Q: The target is a response regulator from Pseudobdellovibrionaceae, possibly a single domain of it.

Target sequence: MNAAVENVTILPISRFNSPNLNTIKSAFKSYKKSKRILMIEDDPDMSSLISRSLKQKYSCTIDIAQDPFEAMNFMTEKFYDLIILDWQLPALNGAETLVQAEKGLRLEPALPIQWDRQRVPVVIFSSSKKNECTPRKTKHFNYVGFVSKAQPLGSILESFGSYMEDETTYRFGTA

Starting binder: VSDEDIEILRRIFAYFRENPRRQRKNRRFLRMLRRYVEEVSDETDDEDFLEFLEELRDLIDELLADP

In silico complex, binder last:
């Protein structure tokens, strides 16, 4: 996984042809595995702000579902590395959304293969109190944390940091 | 079909009745729901629930007819 694989195996002929440091850093960033995230959030201002901010701070792509049913459609088409789930959604709360999504996934004849192999981590992102946001156990979803909306943006973005850590790491100086 | 499932269906009905433009993002879900309504209608003899399922089917058909 690593390793700076670009020009390492091809010896540059001229020092004027060497890539500059910024080009090398961009290549490393593009080799990192980007997190594919589903954000389920009915408030378009909140979802736009958080998605833009997360994409600036972390290597990720974000699909936004504004209601539970749109989220269910996304899940049948793609497998996500993380779900950011608002507890207060129209029609269904967060727990109900996951249960109904689970039922829908079981009925789909052609799902991404990853749904058979692993559970998707779910972080609740809500203004509700943490103790009021207890998801039910499901086969496909793994509740891994809670991030409060009742804090400054910088704190919100830092709180998401541990869920953005990917399985790809820089192998700096490791023996 | 459980009482919880019936309550979920009633909330789905209310949501799309109050937000009909959401059909634009949810056409696939609405088609799946329409099939589910047909299957459940064949499996119950509860007259009040059948009346509701007919109302839900009619709403779905109205929503899907709107491009």
């Amino acid at each position: 996984m690593n390793a700076a694989v670009e020009n390492v195996t091809i010896l540059p002929i001229s020092r004027f042809n060497s890539p500059n440091l910024n080009t090398i850093k961009s290549a490393f960033k593009s080799y990192k595995k980007s997190k594919r995230i589903l954000m389920i959030e009915d408030d378009p201002d909140m979802s736009s702000l958080i998605s833009r901010s997360l994409k600036q701070k972390y290597s990720c792509t974000i699909d936004i579902a504004q209601d539970p049913f749109e989220a269910m459609n996304f899940m049948t088409e793609k497998f996500y590395d993380l779900i950011i789930l608002d507890w207060q959604l129209p029609a269904l709360n967060g727990a109900e959304t996951l249960v109904q999504a689970e039922k829908g996934l079981r009925l789909e004849p052609a799902l991404p293969i990853q749904w058979d192999r692993q559970r998707v981590p779910v972080v609740i992102f809500s203004s509700s109190k943490k103790n009021e946001c207890t998801p039910r156990k499901t086969k496909h979803f793994n509740y891994v944390g809670f991030v409060s909306k009742a804090q400054p943006l910088g704190s919100i973005l830092e709180s998401f940091g541990s869920y953005m850590e990917d399985e790809t790491t820089y192998r700096f100086g490791t023996a | 079909v459980s009482d919880e499932d019936i309550e979920i269906l009633r909330r789905i009905f209310a949501y799309f009745r109050e937000n009909p433009r959401r059909q634009r993002k949810n056409r696939r879900f609405l088609r799946m729901l329409r099939r589910y309504v047909e299957e459940v209608s064949d499996e119950t003899d509860d007259e009040d629930f059948l009346e509701f399922l007919e109302e839900l089917r009619d709403l779905i058909d109205e929503l899907l007819a709107d491009p």

How does the binder sit?

A: The structures and binding outcomes here are all computed predictions, not measurements. The binder's I12, Y15, F16, N26 and F29 gather around the target's F69. Along the binder's first helix, I8 rests against target L92 and Q100, while E4, D5 and R11 form salt bridges with target R136, K103 and E96, respectively.

Q: Round one makes N26->Y in the binder's loop, where asparagine touches target F69 and hydrogen-bonds to D67 and the E70 backbone. What happens?

A: Predicted affinity is about level, so the parent sequence stays. Tyrosine keeps the D67 bond and lies against D67, F69 and E70, perhaps making up for the lost backbone bond.

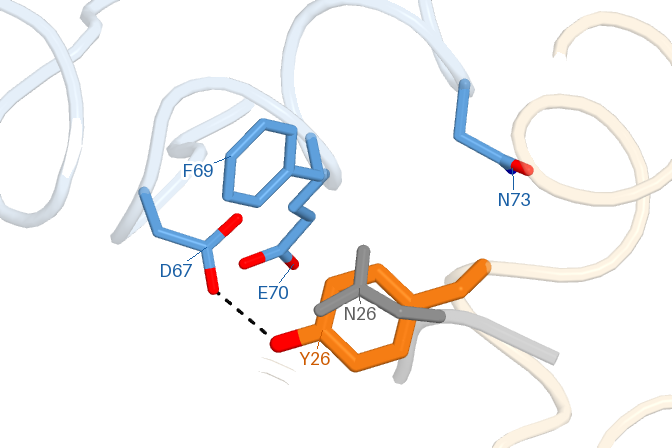
N26->Y beside target D67, F69, E70 and N73, with the old side chain gray, the new one orange and target residues blue. These views use one predicted model apiece and draw its polar contacts as dashes; the text counts only contacts that most of the models share.

Q: Round two combines E4->Y, Y15->N and F29->N. E4 pairs with target R136, F29 touches F69, and Y15 covers F69, P90 and A91 while hydrogen-bonding to D67.

A: The predicted loss is large, and no reliable pose emerges. Removing both aromatic rings probably uncovers the target's hydrophobic patch, though the lost charge could also matter.

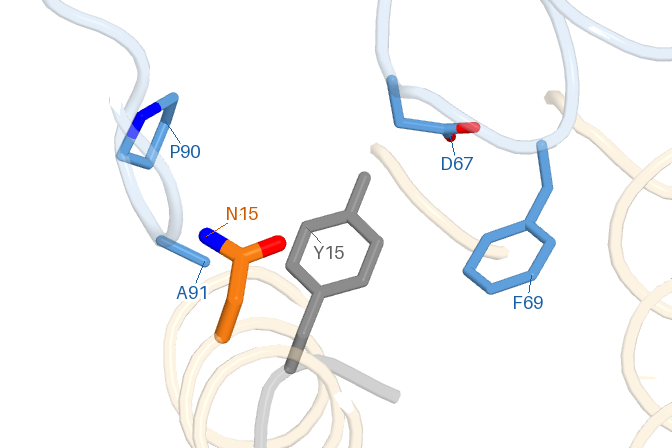
Y15->N with target D67, F69, P90 and A91.

Q: Round three tries R22->K, N26->L and F52->M. R22 hydrogen-bonds to target Q66, N26 sits by D67, F69 and E70, and F52 has no lasting target contact.

A: Predicted binding is essentially unchanged, and the parent stays. Lysine forms a salt bridge with target D67, while leucine meets F69, E70 and N73. The asparagine's hydrogen bonds appear replaceable.

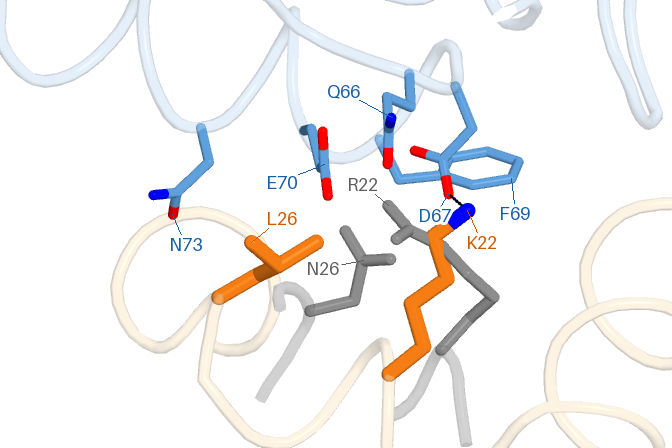
N26->L and R22->K near target Q66, D67, F69, E70 and N73.

Q: Round four joins N26->L with I12->M and D61->E. I12 and N26 both touch target F69, while D61 makes no consistent contact.

A: This variant scores far below the parent in predicted binding and has no dependable placement. Since L26 is tolerated in round three, suspicion falls on the longer methionine at the interface, although it is not isolated.

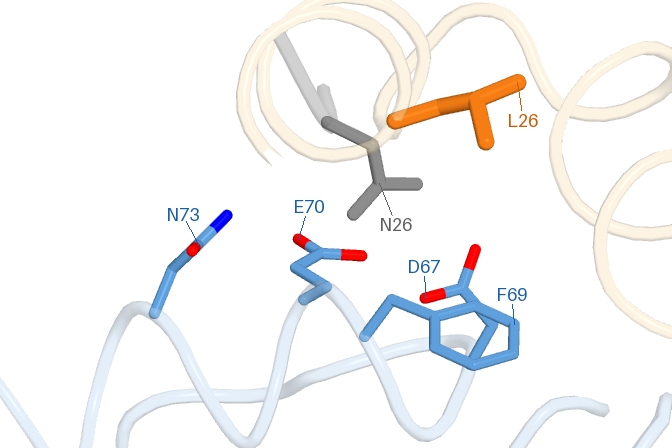
N26->L laid onto the parent's pose, with target D67, F69, E70 and N73.

Q: Round five is I8->V, at the residue resting against target L92 and Q100.

A: Predicted affinity is lower. Valine reaches the same partners but, being a carbon smaller, probably fills the space less well. Elsewhere, binder R22 loses its bond to target Q66, and binder F29 gains contact with M72.

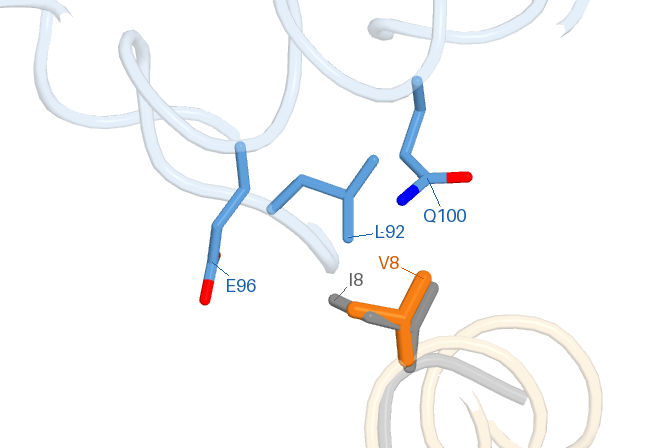
I8->V with target L92, E96 and Q100.

Q: Round six brings I8->D, R28->Y and F29->Q. I8 meets target L92 and Q100, R28 bonds to T76 and E108, and F29 touches F69.

A: It is expected to be a much weaker binder, with no trustworthy pose. Putting a charge beside target L92 and a polar amide beside F69 plausibly spoils hydrophobic packing, but the effects cannot be separated.

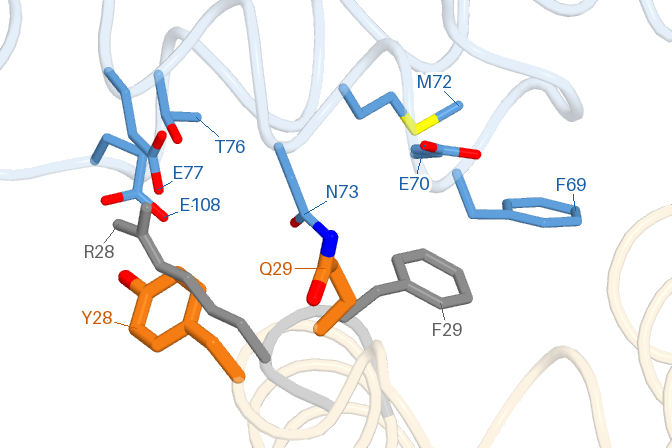
F29->Q and R28->Y laid onto the parent's pose, near target F69, E70, M72, N73, T76, E77 and E108.

Q: Round seven makes E4->L, D5->H and R11->A. The originals pair with target R136, K103 and E96, and R11 also hydrogen-bonds to the A91 backbone.

A: Predicted affinity falls sharply, leaving the placement uncertain. The first helix gives up its salt-bridging side chains together, which likely removes its charge match with the target.

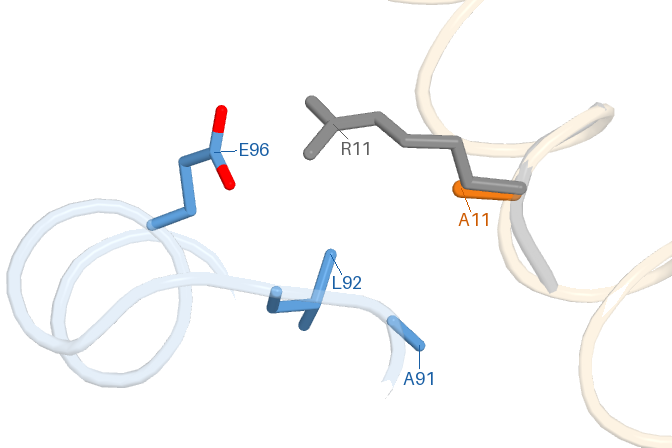
R11->A laid onto the parent's pose, with target A91, L92 and E96.

Q: Round eight uses R11->M, R22->M and F29->M. R11 engages target A91 and E96, R22 bonds to Q66, and F29 meets F69.

A: The set is predicted to weaken binding greatly and yields no settled pose. Methionine supplies neither arginine's charge nor phenylalanine's flat ring, and either loss could contribute.

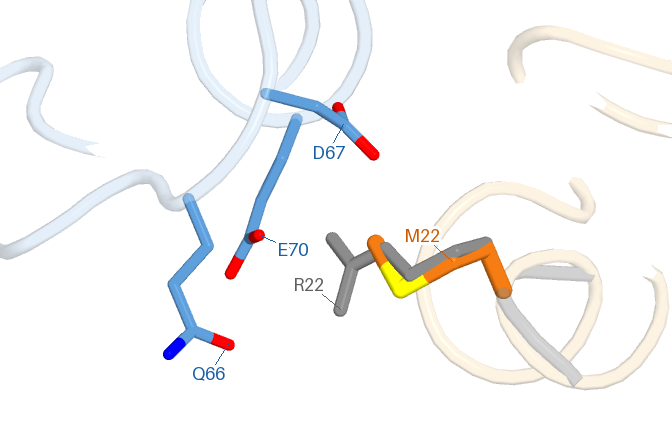
R22->M laid onto the parent's pose, near target Q66, D67 and E70.

Q: Round nine combines F16->Y, R22->L and R28->A. F16 touches target F69, R22 bonds to Q66, and R28 reaches T76 and E108.

A: A large predicted loss results. Tyrosine still meets target F69, leucine only grazes D67, and the A28 backbone bonds to N73. Binder N26 also loses its D67 bond. Weaker polar pairing around D67 or an awkward new hydroxyl might contribute, but the contacts single out no cause.

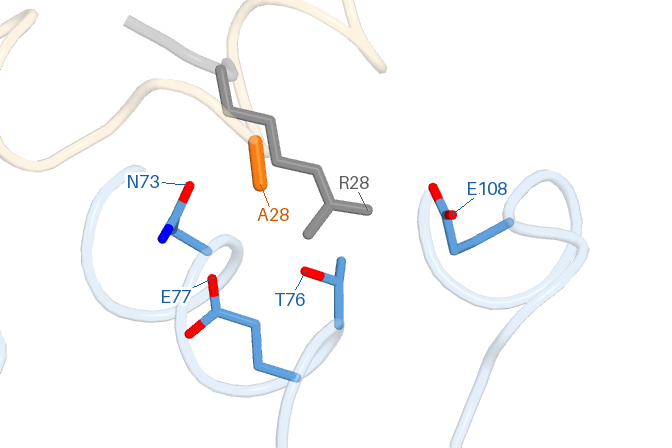
R28->A with target N73, T76, E77 and E108.

Q: Round ten tries I12->R, Y15->N and K25->L. I12 touches target F69, Y15 spans D67, F69, P90 and A91, and K25 lies against E70.

A: Predicted affinity is far lower, with no credible pose. A long charged side chain and a small polar one both seem poorly suited to covering target F69.

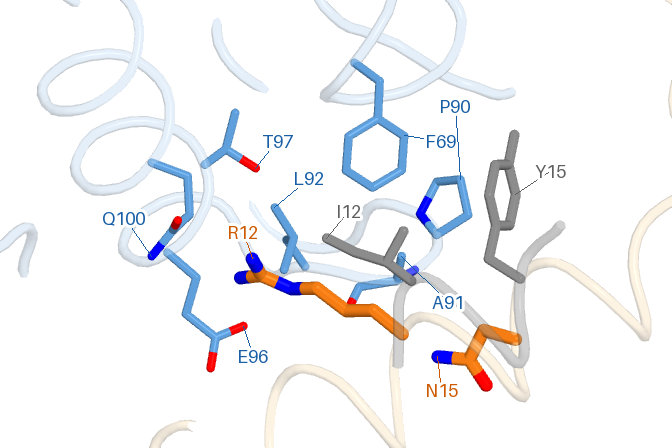
Y15->N and I12->R laid onto the parent's pose, with target F69, P90, A91, L92, E96, T97 and Q100.

Q: Round eleven makes R11->A, F16->L and N26->D. R11 bonds to target A91 and E96, F16 touches F69, and N26 contacts D67, F69 and E70.

A: The variant is expected to bind far more weakly and cannot be placed reliably. Besides losing the arginine, it introduces an aspartate that could be repelled by target D67 and E70.

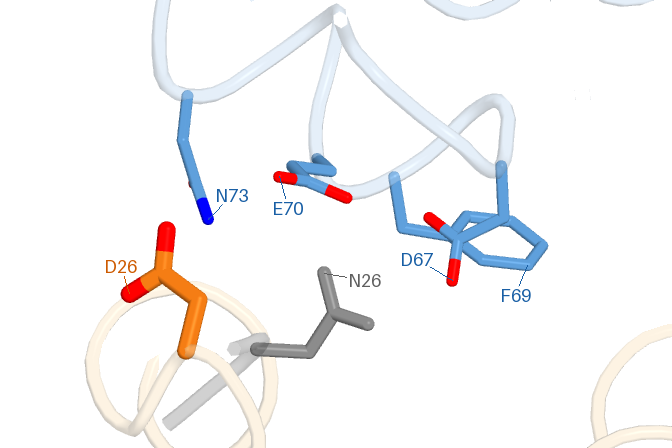
N26->D laid onto the parent's pose, beside target D67, F69, E70 and N73.

Q: Round twelve is R11->I alone, at the residue linking target E96 and the A91 backbone.

A: The predicted loss is severe, and the pose becomes uncertain. Isoleucine's side chain can form neither a salt bridge nor a hydrogen bond. Losing R11 could therefore be enough to explain rounds seven, eight and eleven.

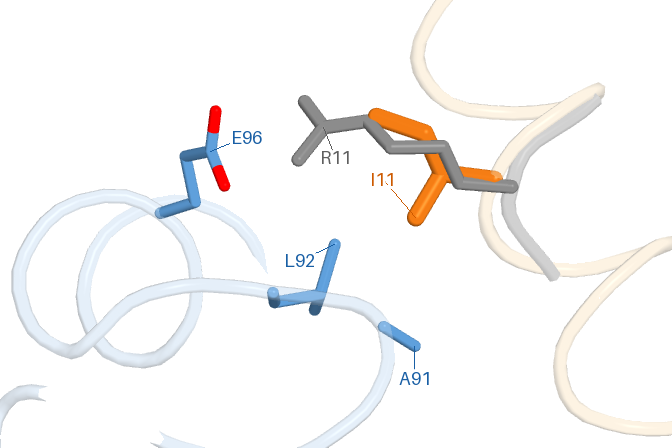
R11->I laid onto the parent's pose, with target A91, L92 and E96.

Q: Round thirteen is R28->G, in the third helix, where arginine hydrogen-bonds to target T76 and pairs with E108.

A: Predicted affinity is higher, and this becomes the parent sequence. The glycine backbone bonds to target N73. Binder F29 gains contact with M72 and binder Q23 bonds to D67, while binder N26 trades its original contacts for N73. Removing the side chain may let the helix settle differently. A28 makes the same backbone bond, so round nine's predicted loss may stem from its other substitutions.

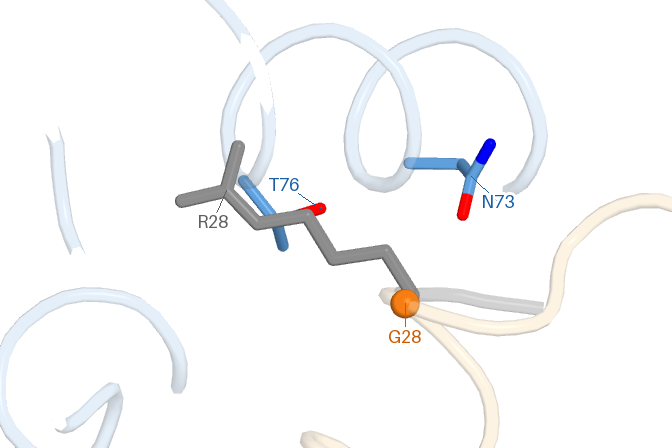
R28->G with target N73 and T76, the old binder laid onto the new pose.

Q: Round fourteen is Y36->F. In the new parent, this third-helix tyrosine leans against target K103 and L107.

A: It scores far below the parent in predicted affinity and is not kept. Phenylalanine retains target L107 but loses K103, and binder R35 loses contact with P109. The hydroxyl may help seat the ring by the lysine, although no hydrogen bond is seen.

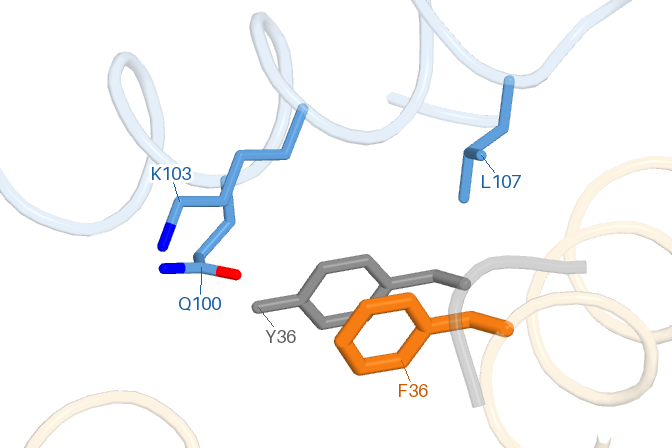
Y36->F with target Q100, K103 and L107.

Q: Round fifteen combines I12->V, F16->V and Q23->I. Each original touches target F69, and Q23 also hydrogen-bonds to D67.

A: Together they are predicted to strengthen binding, and they are carried forward. V12 and I23 contact target F69, V16 has no lasting target contact, and binder M32 gains contact with L105. Compact hydrophobic side chains may fit better around F69, but none can be credited alone.

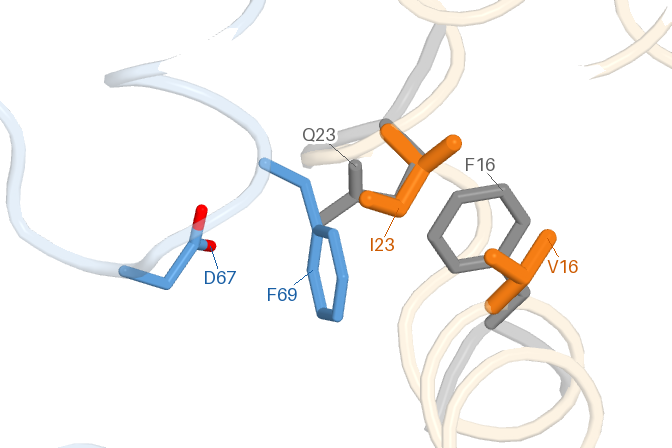
Q23->I and F16->V beside target D67 and F69.

Q: Which design comes out best overall?

A: The one carrying I12->V, F16->V, Q23->I and R28->G. It has a confidently modelled interface and is expected to be a stronger binder than the start.

Final sequence: VSDEDIEILRRVFAYVRENPRRIRKNRGFLRMLRRYVEEVSDETDDEDFLEFLEELRDLIDELLADP

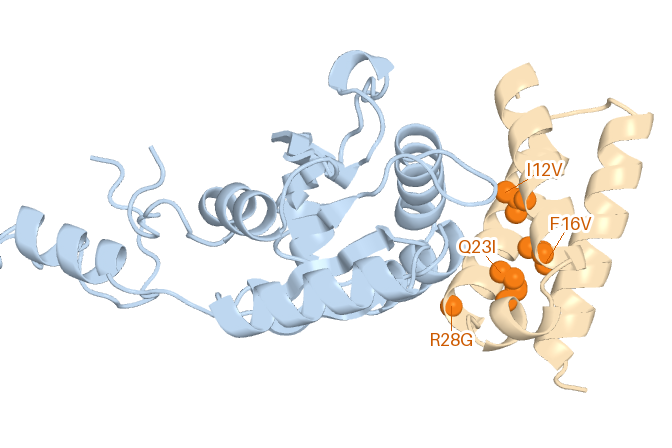
The final complex, with the target pale blue, the binder pale orange and side chains that differ from the start as orange spheres.

Q: What does this target want from a binder?

A: The predictions favor hydrophobic cover for target F69, supplied by binder V12, Y15, I23 and F29, though these are never changed singly. Single substitutions give firmer support to binder R11 for target E96 and A91, isoleucine over valine at 8 for L92 and Q100, tyrosine over phenylalanine at 36 for K103 and L107, and glycine over arginine at 28 near N73. Position 26 tolerates tyrosine or leucine in the starting design.

The best design also keeps binder E4 and D5 paired with target R136 and K103. Above all, the predictions argue against removing R11 or Y36's hydroxyl. More tentatively, they disfavor long side chains at binder position 12 and small polar replacements at 8, 15 or 29.